Student: The target is an Aeromonas PD(D/E)XK endonuclease domain-containing protein.

Target sequence: MERDKKVALVTRLQGELLREHHTGHPEWYAEGLVASAFQGVLMTTNHRDYDLTCKRWGSVQVKSRVQGTDKTQNRTNYEKYLPGAFDHVAIILFETDYRLKAAVMLPCADVLSLRKAKGHVKFDDARKHPNAVDIQPDLLAVSGERHPVLEEAF

Starting minibinder: MSLIKQFEDLASDFLSDEDKEIVRKVDDYVSRKRNGEPLDDIDEEEFYNLLRQLWRILNQYLAVVRAQ

Here is the predicted structure of the unmutated complex.
């Protein structure tokens, strides 16, 4: 079986375990989703700065969060990254039951420009950025979730 | 066929005999739960330990796949 098909099968199983059994590693699932959706090559687990490469987005850092009880908790951290550390960041927000809630792709320079004290970027600030691209449809297509196709505006 | 069984088939050459038993036990429990079958012979704590081991196996398998 080709590498892409192996990653896709494992990623779908990881999502099933998260959603149905509430156990697992959502960060690894998110990386697999992005790689599967965009035919990306996952880097080794010790790789610095980005998690995968793909033709469309170049080097991609993947950040994910499970939705907090308060939207201000929906933030990801970029304190340690220098300009050019990656080409894009994929930022994925999961519902508390690990269904996809939202996902955006944003250039590195743009996400770093949004950093607040201690390097945090709120998900809402990232998704409203004019260069943000809604990638939720692409991730849903490979996730195996039963979602209505994508009436959520980004 | 469940994704767990598909994974076992896919990763057959990678999985040790012990890992295959873990995969099969999780598949059995998940299948029985989905079918409404009795689960009283499986301790909930044991099941969650088996799920944790399945995640280890999946991570180890992906590490091999990434190295290709």
């Amino acid at each position: 079986m080709e590498r892409d098909k192996k990653v896709a099968l494992v990623t779908r199983l990881q999502g099933e375990l998260l959603r149905e059994h509430h156990t697992g590693h959502p960060e690894w699932y998110a990386e697999g989703l992005v790689a599967s959706a965009f035919q990306g090559v996952l880097m080794t687990t010790n790789h610095r700065d980005y998690d995968l490469t793909c033709k469309r987005w170049g080097s991609v850092q993947v950040k994910s969060r499970v939705q907090g009880t308060d939207k201000t908790q929906n933030r990801t951290n970029y304190e340690k990254y220098l300009p050019g550390a990656f080409d894009h960041v994929a930022i994925i927000l999961f519902e508390t039951d690990y269904r996809l809630k939202a996902a955006v792709m944003l250039p590195c320079a743009d996400v770093l420009s949004l950093r607040k004290a201690k390097g945090h970027v709120k998900f809402d600030d990232a998704r409203k950025h004019p260069n943000a691209v809604d990638i939720q449809p692409d991730l849903l297509a490979v996730s195996g979730e039963r979602h209505p196709v994508l009436e959520e505006a980004f | 066929m469940s994704l767990i069984k598909q994974f076992e088939d896919l990763a057959s050459d990678f999985l040790s005999d012990e890992d295959k038993e873990i995969v099969r036990k999780v598949d059995d429990y998940v299948s029985r739960k989905r079918n409404g079958e009795p689960l009283d012979d499986i301790d909930e704590e044991e099941f969650y330990n088996l799920l944790r081991q399945l995640w280890r196996i999946l991570n180890q398998y992906l590490a091999v796949v990434r190295a290709q």

All structures and outcomes here are computed predictions, with no lab measurement behind them.

Round one changes the binder with Ile4Thr, Tyr48Gln and Trp55Phe. Ile4 touches target Leu13, Tyr48 grazes target His21, and Trp55 lies among target Gln14, Leu17, Leu18 and Trp28, hydrogen-bonding to Thr23's backbone. Quick sanity check: gain, loss, or wash?

Tutor: A predicted gain, so this becomes the parent sequence. Thr4 only grazes Leu13, but Gln48 hydrogen-bonds to target Thr23, perhaps replacing tryptophan's bond. Phe55 keeps much of the pocket, trading target Trp28 for Tyr29. No single change can take the credit.

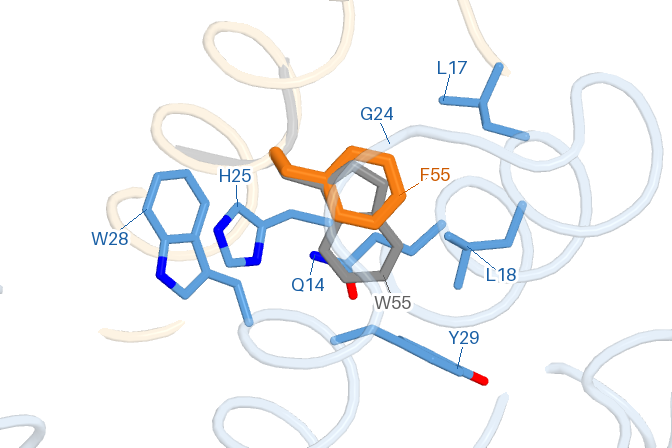
Trp55Phe near target Leu17, Leu18 and Tyr29, with the old side chain gray, the new orange and target residues blue. In every panel, a dashed line is a polar contact in that particular model; only those that persist from model to model count as bonds in the text.

Student: Binder Phe47 meets target His21, Arg56 brushes Trp28, and Leu62 covers Val7 and Val10. How do Phe47Glu, Arg56Gln and Leu62Val look for binding?

Tutor: Poor; predicted binding deteriorates, and the parent sequence stays. Glu47 and Gln56 leave the target, and Val62 keeps only Val10. Reduced nonpolar coverage may be responsible.

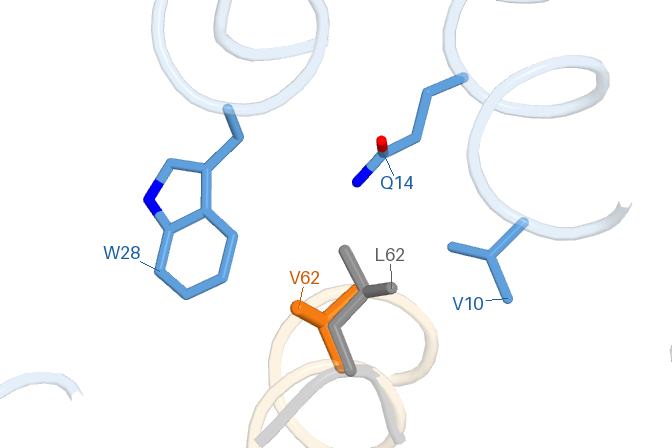
Leu62Val near target Val10, Gln14 and Trp28.

Student: Would Ile22Val, Pro38Thr and Leu58Met be a gain or a loss? Of these, only Leu58 touches the target, at Val10, Leu13 and Gln14.

Tutor: A predicted gain, and all three carry forward. Met58 has the same partners, while Val22 and Thr38 have none. Flexible methionine may fit better, but the contacts don't explain the improvement.

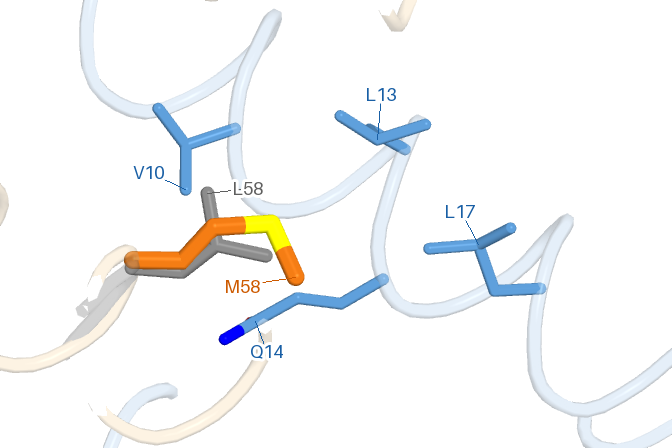
Leu58Met beside target Val10, Leu13 and Gln14.

Student: What's the likely effect of Leu51His, Asn59Met and Tyr61Ser? Leu51 rests on target Leu17, His21 and Thr23, Asn59 hydrogen-bonds to Gln14 and Trp28's backbone, and Tyr61 covers Val10.

Tutor: Likely a large loss in binding, with no reliable pose predicted. Methionine cannot replace those hydrogen bonds, and the other changes make nonpolar contacts more polar; any could matter.

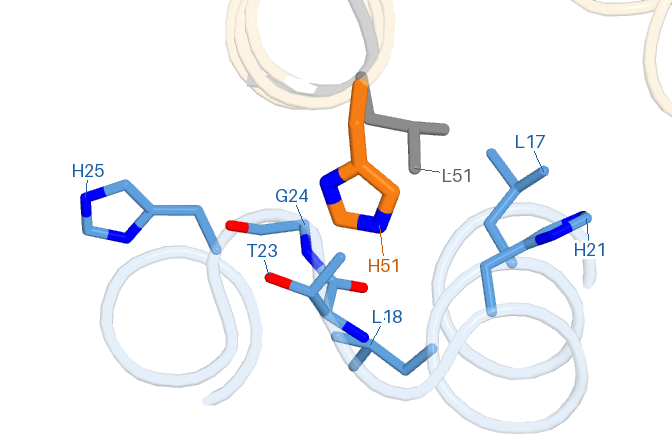
Leu51His overlaid on the parent pose near target Leu17, His21 and Thr23.

Student: Binder Thr4 grazes target Leu13, Tyr29 touches His21, and Leu62 meets Val7 and Val10. What happens to binding with Thr4Tyr, Tyr29His and Leu62Trp?

Tutor: It likely stays put, as does the parent sequence. Tyr4 reaches target Leu13 and Leu17, and Trp62 adds Trp28, Gly32 and Leu42, but His29 loses contact. Gains and losses may cancel.

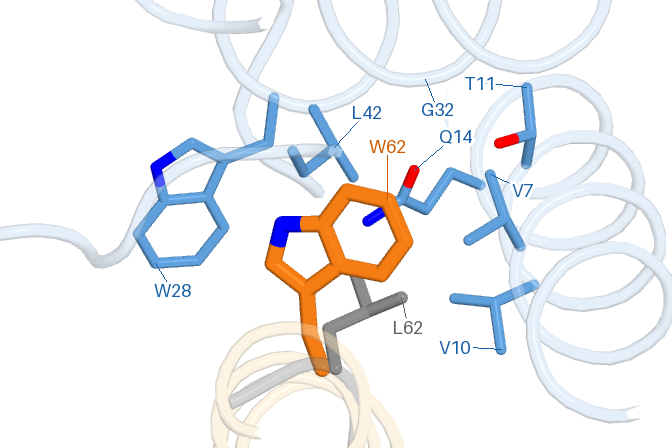
Leu62Trp among target Val7, Val10, Trp28 and Leu42.

Student: Could Phe7Val, Phe55Leu and Val65Thr weaken the interaction? Phe7 covers target Val10 and Leu13, Phe55 fills the Leu17 and Leu18 pocket, and Val65 meets Arg3 and Lys6.

Tutor: Yes, it likely weakens greatly, and no convincing complex emerges. Replacing both aromatic rings with smaller groups plausibly leaves hydrophobic space unfilled.

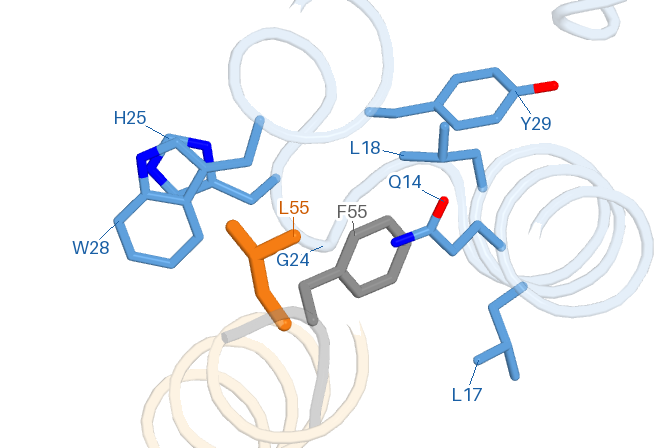
Phe55Leu overlaid on the parent pose near target Leu17, Leu18 and Tyr29.

Student: Binder Leu10 contacts target Met1, Lys6 and Leu9, Arg56 touches Trp28, and Tyr61 meets Val10. Leu10Gln, Arg56Gln and Tyr61Phe: gain, loss, or wash?

Tutor: A predicted loss. Phe61 adds target Lys6, but Gln10 retains only Leu9 and Gln56 disengages. Polar glutamine probably suits that greasy patch less than leucine.

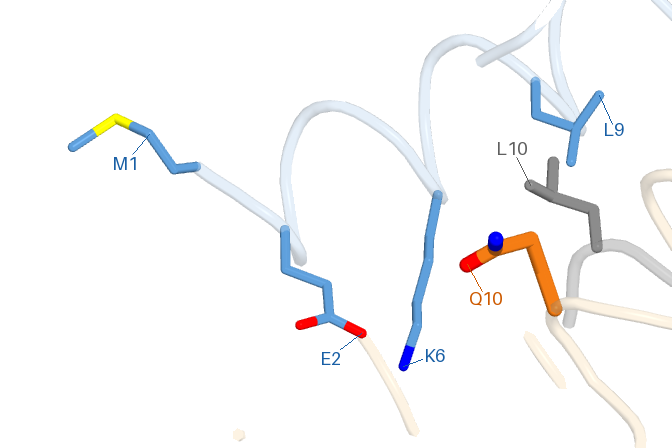
Leu10Gln near target Met1, Lys6 and Leu9.

Student: How do Phe55Thr, Leu62Ile and Val65Glu look? Phe55 occupies the target's Leu17 pocket, Leu62 covers Val7 and Val10, and Val65 touches Arg3 and Lys6.

Tutor: Very poor; predicted binding falls sharply. Ile62 keeps its partners and Glu65 forms a salt bridge with target Lys6, but Thr55 scarcely reaches the pocket walls. The charge pair apparently cannot compensate for an emptied pocket.

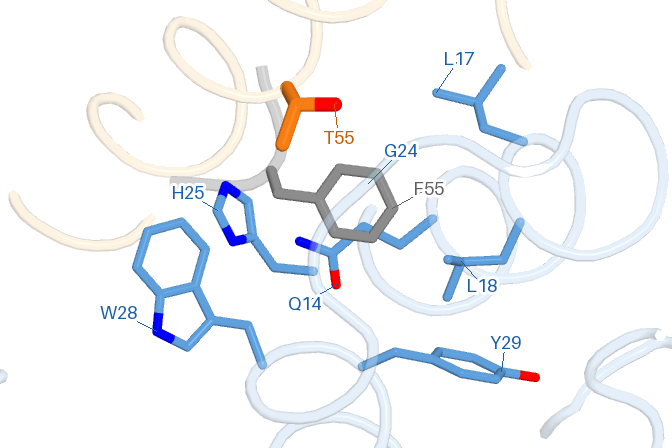
Phe55Thr near target Leu17, Gly24 and His25.

Student: Would Asp19Met, Glu45Arg and Leu54Phe help or hurt? Asp19 and Glu45 have no lasting target contact, and Leu54 just brushes target Leu17.

Tutor: They are predicted to help, giving a new parent sequence. Phe54 settles against target Leu13 and Leu17, while Met19 and Arg45 stay clear. A larger ring bridging those leucines is the plausible cause, though it isn't tested alone.

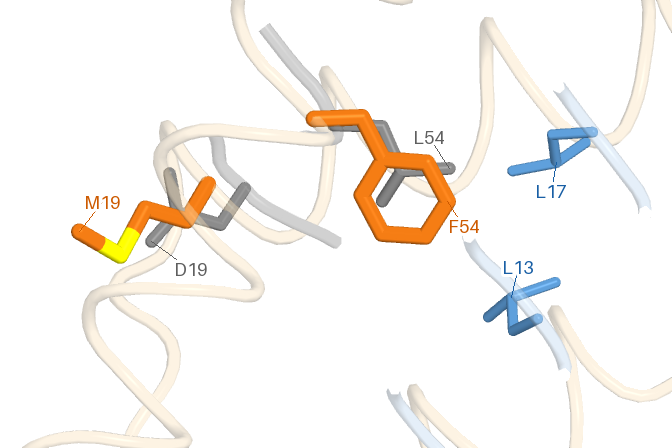
Leu54Phe and Asp19Met, shown with target Leu13 and Leu17.

Student: Binder Phe7 covers target Val10 and Leu13, Arg56 touches Trp28, and Arg66 meets Ala35 while hydrogen-bonding to Ser36 and Gly40's backbone. What should Phe7Leu, Arg56Trp and Arg66Gln do?

Tutor: Likely reduce binding. Trp56 still meets target Trp28, but Leu7 loses contact and Gln66 shifts to Val41 and Leu42 without those hydrogen bonds. Both may be too short for the original roles.

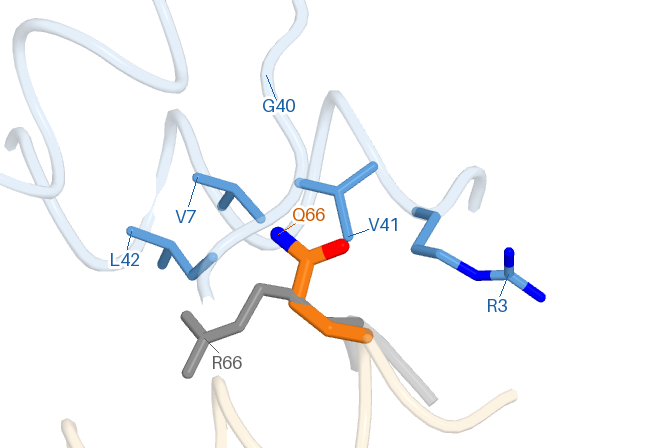
Arg66Gln near target Gly40, Val41 and Leu42.

Student: What happens with Gln48Glu, Phe54Met and Tyr61Asn? Gln48 touches target Thr23, Phe54 spans Leu13 and Leu17, and Tyr61 covers Val10.

Tutor: Binding likely drops steeply, with no dependable pose. Losing aromatic cover over the target helix may explain it, though the added charge could contribute.

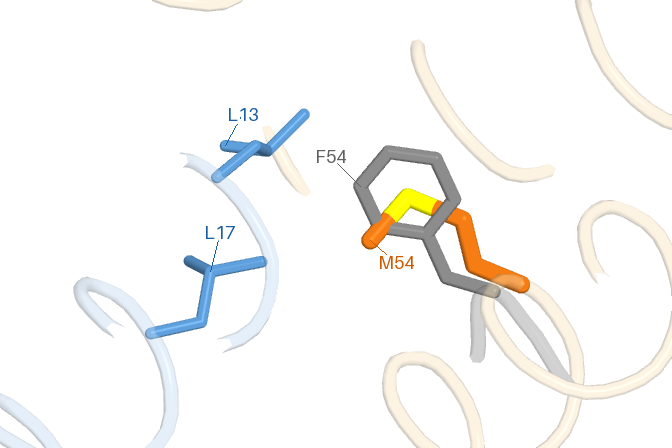
Phe54Met overlaid on the parent pose beside target Leu13 and Leu17.

Student: Binder Leu3 meets target Arg12 and Leu13, Gln6 touches Phe154, and Lys33 lies against His21. Could Leu3Phe, Gln6Ala and Lys33Phe weaken things?

Tutor: Yes, severely, the predictions say. Phe3 shifts to target Leu13 and Leu17, Ala6 loses contact, and Phe33 meets Glu20 and His21. Binder Phe55 slips off target Gly24 and His25, so extra bulk may disturb the fit.

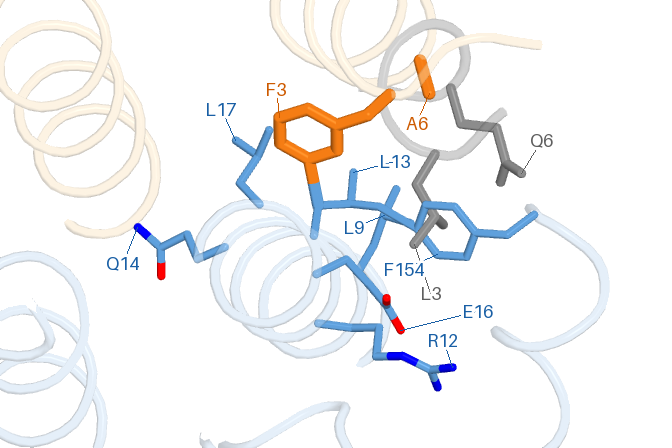
Leu3Phe and Gln6Ala near target Arg12, Leu13, Leu17 and Phe154.

Student: Lys33Glu, Phe47Tyr and Met58Ile: gain, loss, or wash? Lys33 and Phe47 touch target His21, and Met58 covers Val10, Leu13 and Gln14.

Tutor: A large predicted loss. Glu33 disengages, Tyr47 only skims His21, and Ile58 misses Leu13. Target Glu20 may repel the glutamate, and branched isoleucine may fit less well than leucine or methionine.

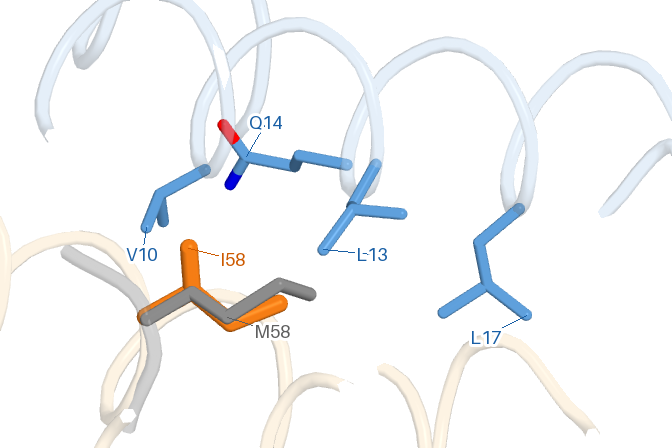
Met58Ile beside target Val10, Leu13 and Gln14.

Student: Binder Leu3 meets target Arg12 and Leu13, Val65 touches Arg3 and Lys6, and Gln68 grazes Arg3. How do Leu3Ile, Val65Ile and Gln68Lys look?

Tutor: Poor; modelled binding declines. Ile3 trades target Arg12 for Glu16 and Leu17, Ile65 adds Val7, and Lys68's backbone hydrogen-bonds to Arg3. However, binder Phe7 and Phe54 both lose target Leu13, suggesting that peripheral gains cost central packing.

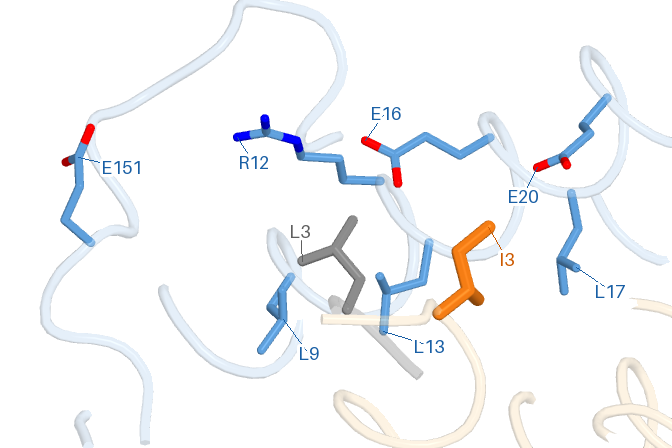
Leu3Ile near target Leu13, Glu16 and Leu17.

Student: Would Phe55Thr, Asn59Phe and Val65Trp be a gain or a loss? Phe55 fills its target pocket, Asn59 hydrogen-bonds to Gln14 and Trp28's backbone and touches Leu42, and Val65 meets Arg3 and Lys6.

Tutor: A large predicted loss, without a trustworthy pose. Threonine probably underfills the pocket again, while Phe59 cannot make asparagine's hydrogen bonds.

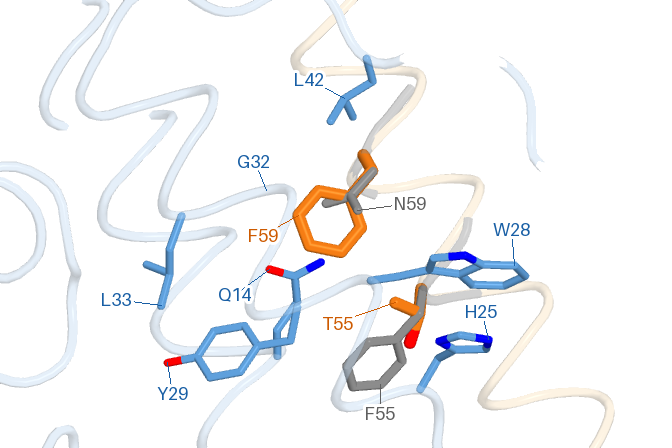
Phe55Thr and Asn59Phe overlaid on the parent pose near target Gln14, Trp28 and Tyr29.

Student: What's the likely effect of Leu3Asn, Leu10Val and Phe54Pro? Leu3 touches target Arg12 and Leu13, Leu10 meets Met1, Lys6 and Leu9, and Phe54 spans Leu13 and Leu17.

Tutor: Likely a heavy loss, with the binder's placement uncertain. All three reduce nonpolar surface, and proline may also distort the binder's third helix.

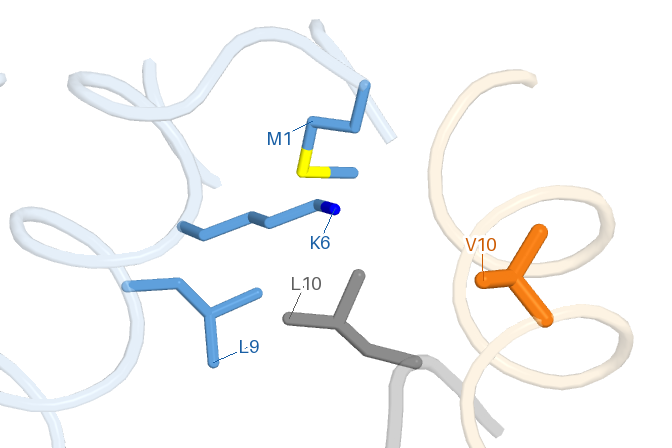
Leu10Val overlaid on the parent pose near target Met1, Lys6 and Leu9.

Student: Which design is best overall?

Tutor: The round nine parent sequence, which combines the changes from rounds one, three and nine. It is predicted to bind far better than the start.

Final sequence: MSLTKQFEDLASDFLSDEMKEVVRKVDDYVSRKRNGETLDDIDEREFQNLLRQFFRIMNQYLAVVRAQ

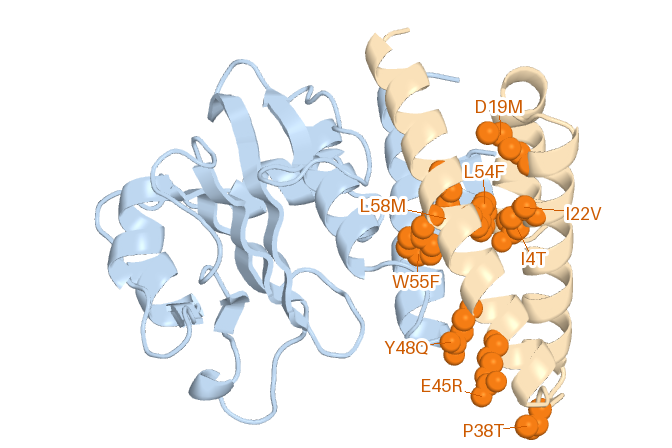
The final complex, with the target pale blue, the binder pale orange and changed side chains as orange spheres.

Student: So what does this target want?

Tutor: The predictions favor hydrophobic cover over target Val10, Leu13, Leu17 and Leu18. On the binder, that means aromatic rings at 7, 54, 55 and 61, flexible methionine at 58, and leucines at 3, 10, 51 and 62, although 62 seems to accept tryptophan.

Around that core, they favor binder Phe47 and Lys33 against target His21, Gln48 beside Thr23, and hydrogen-bonding side chains at 59 and 66, where Asn59 reaches target Gln14 and Arg66 reaches Ser36.

They disfavor shrinking the rings, especially at 55, making core contacts polar, placing an acid near target Glu20, putting proline mid-helix, and adding edge contacts at the core's expense. Since the changes come in groups, each positional preference remains an inference.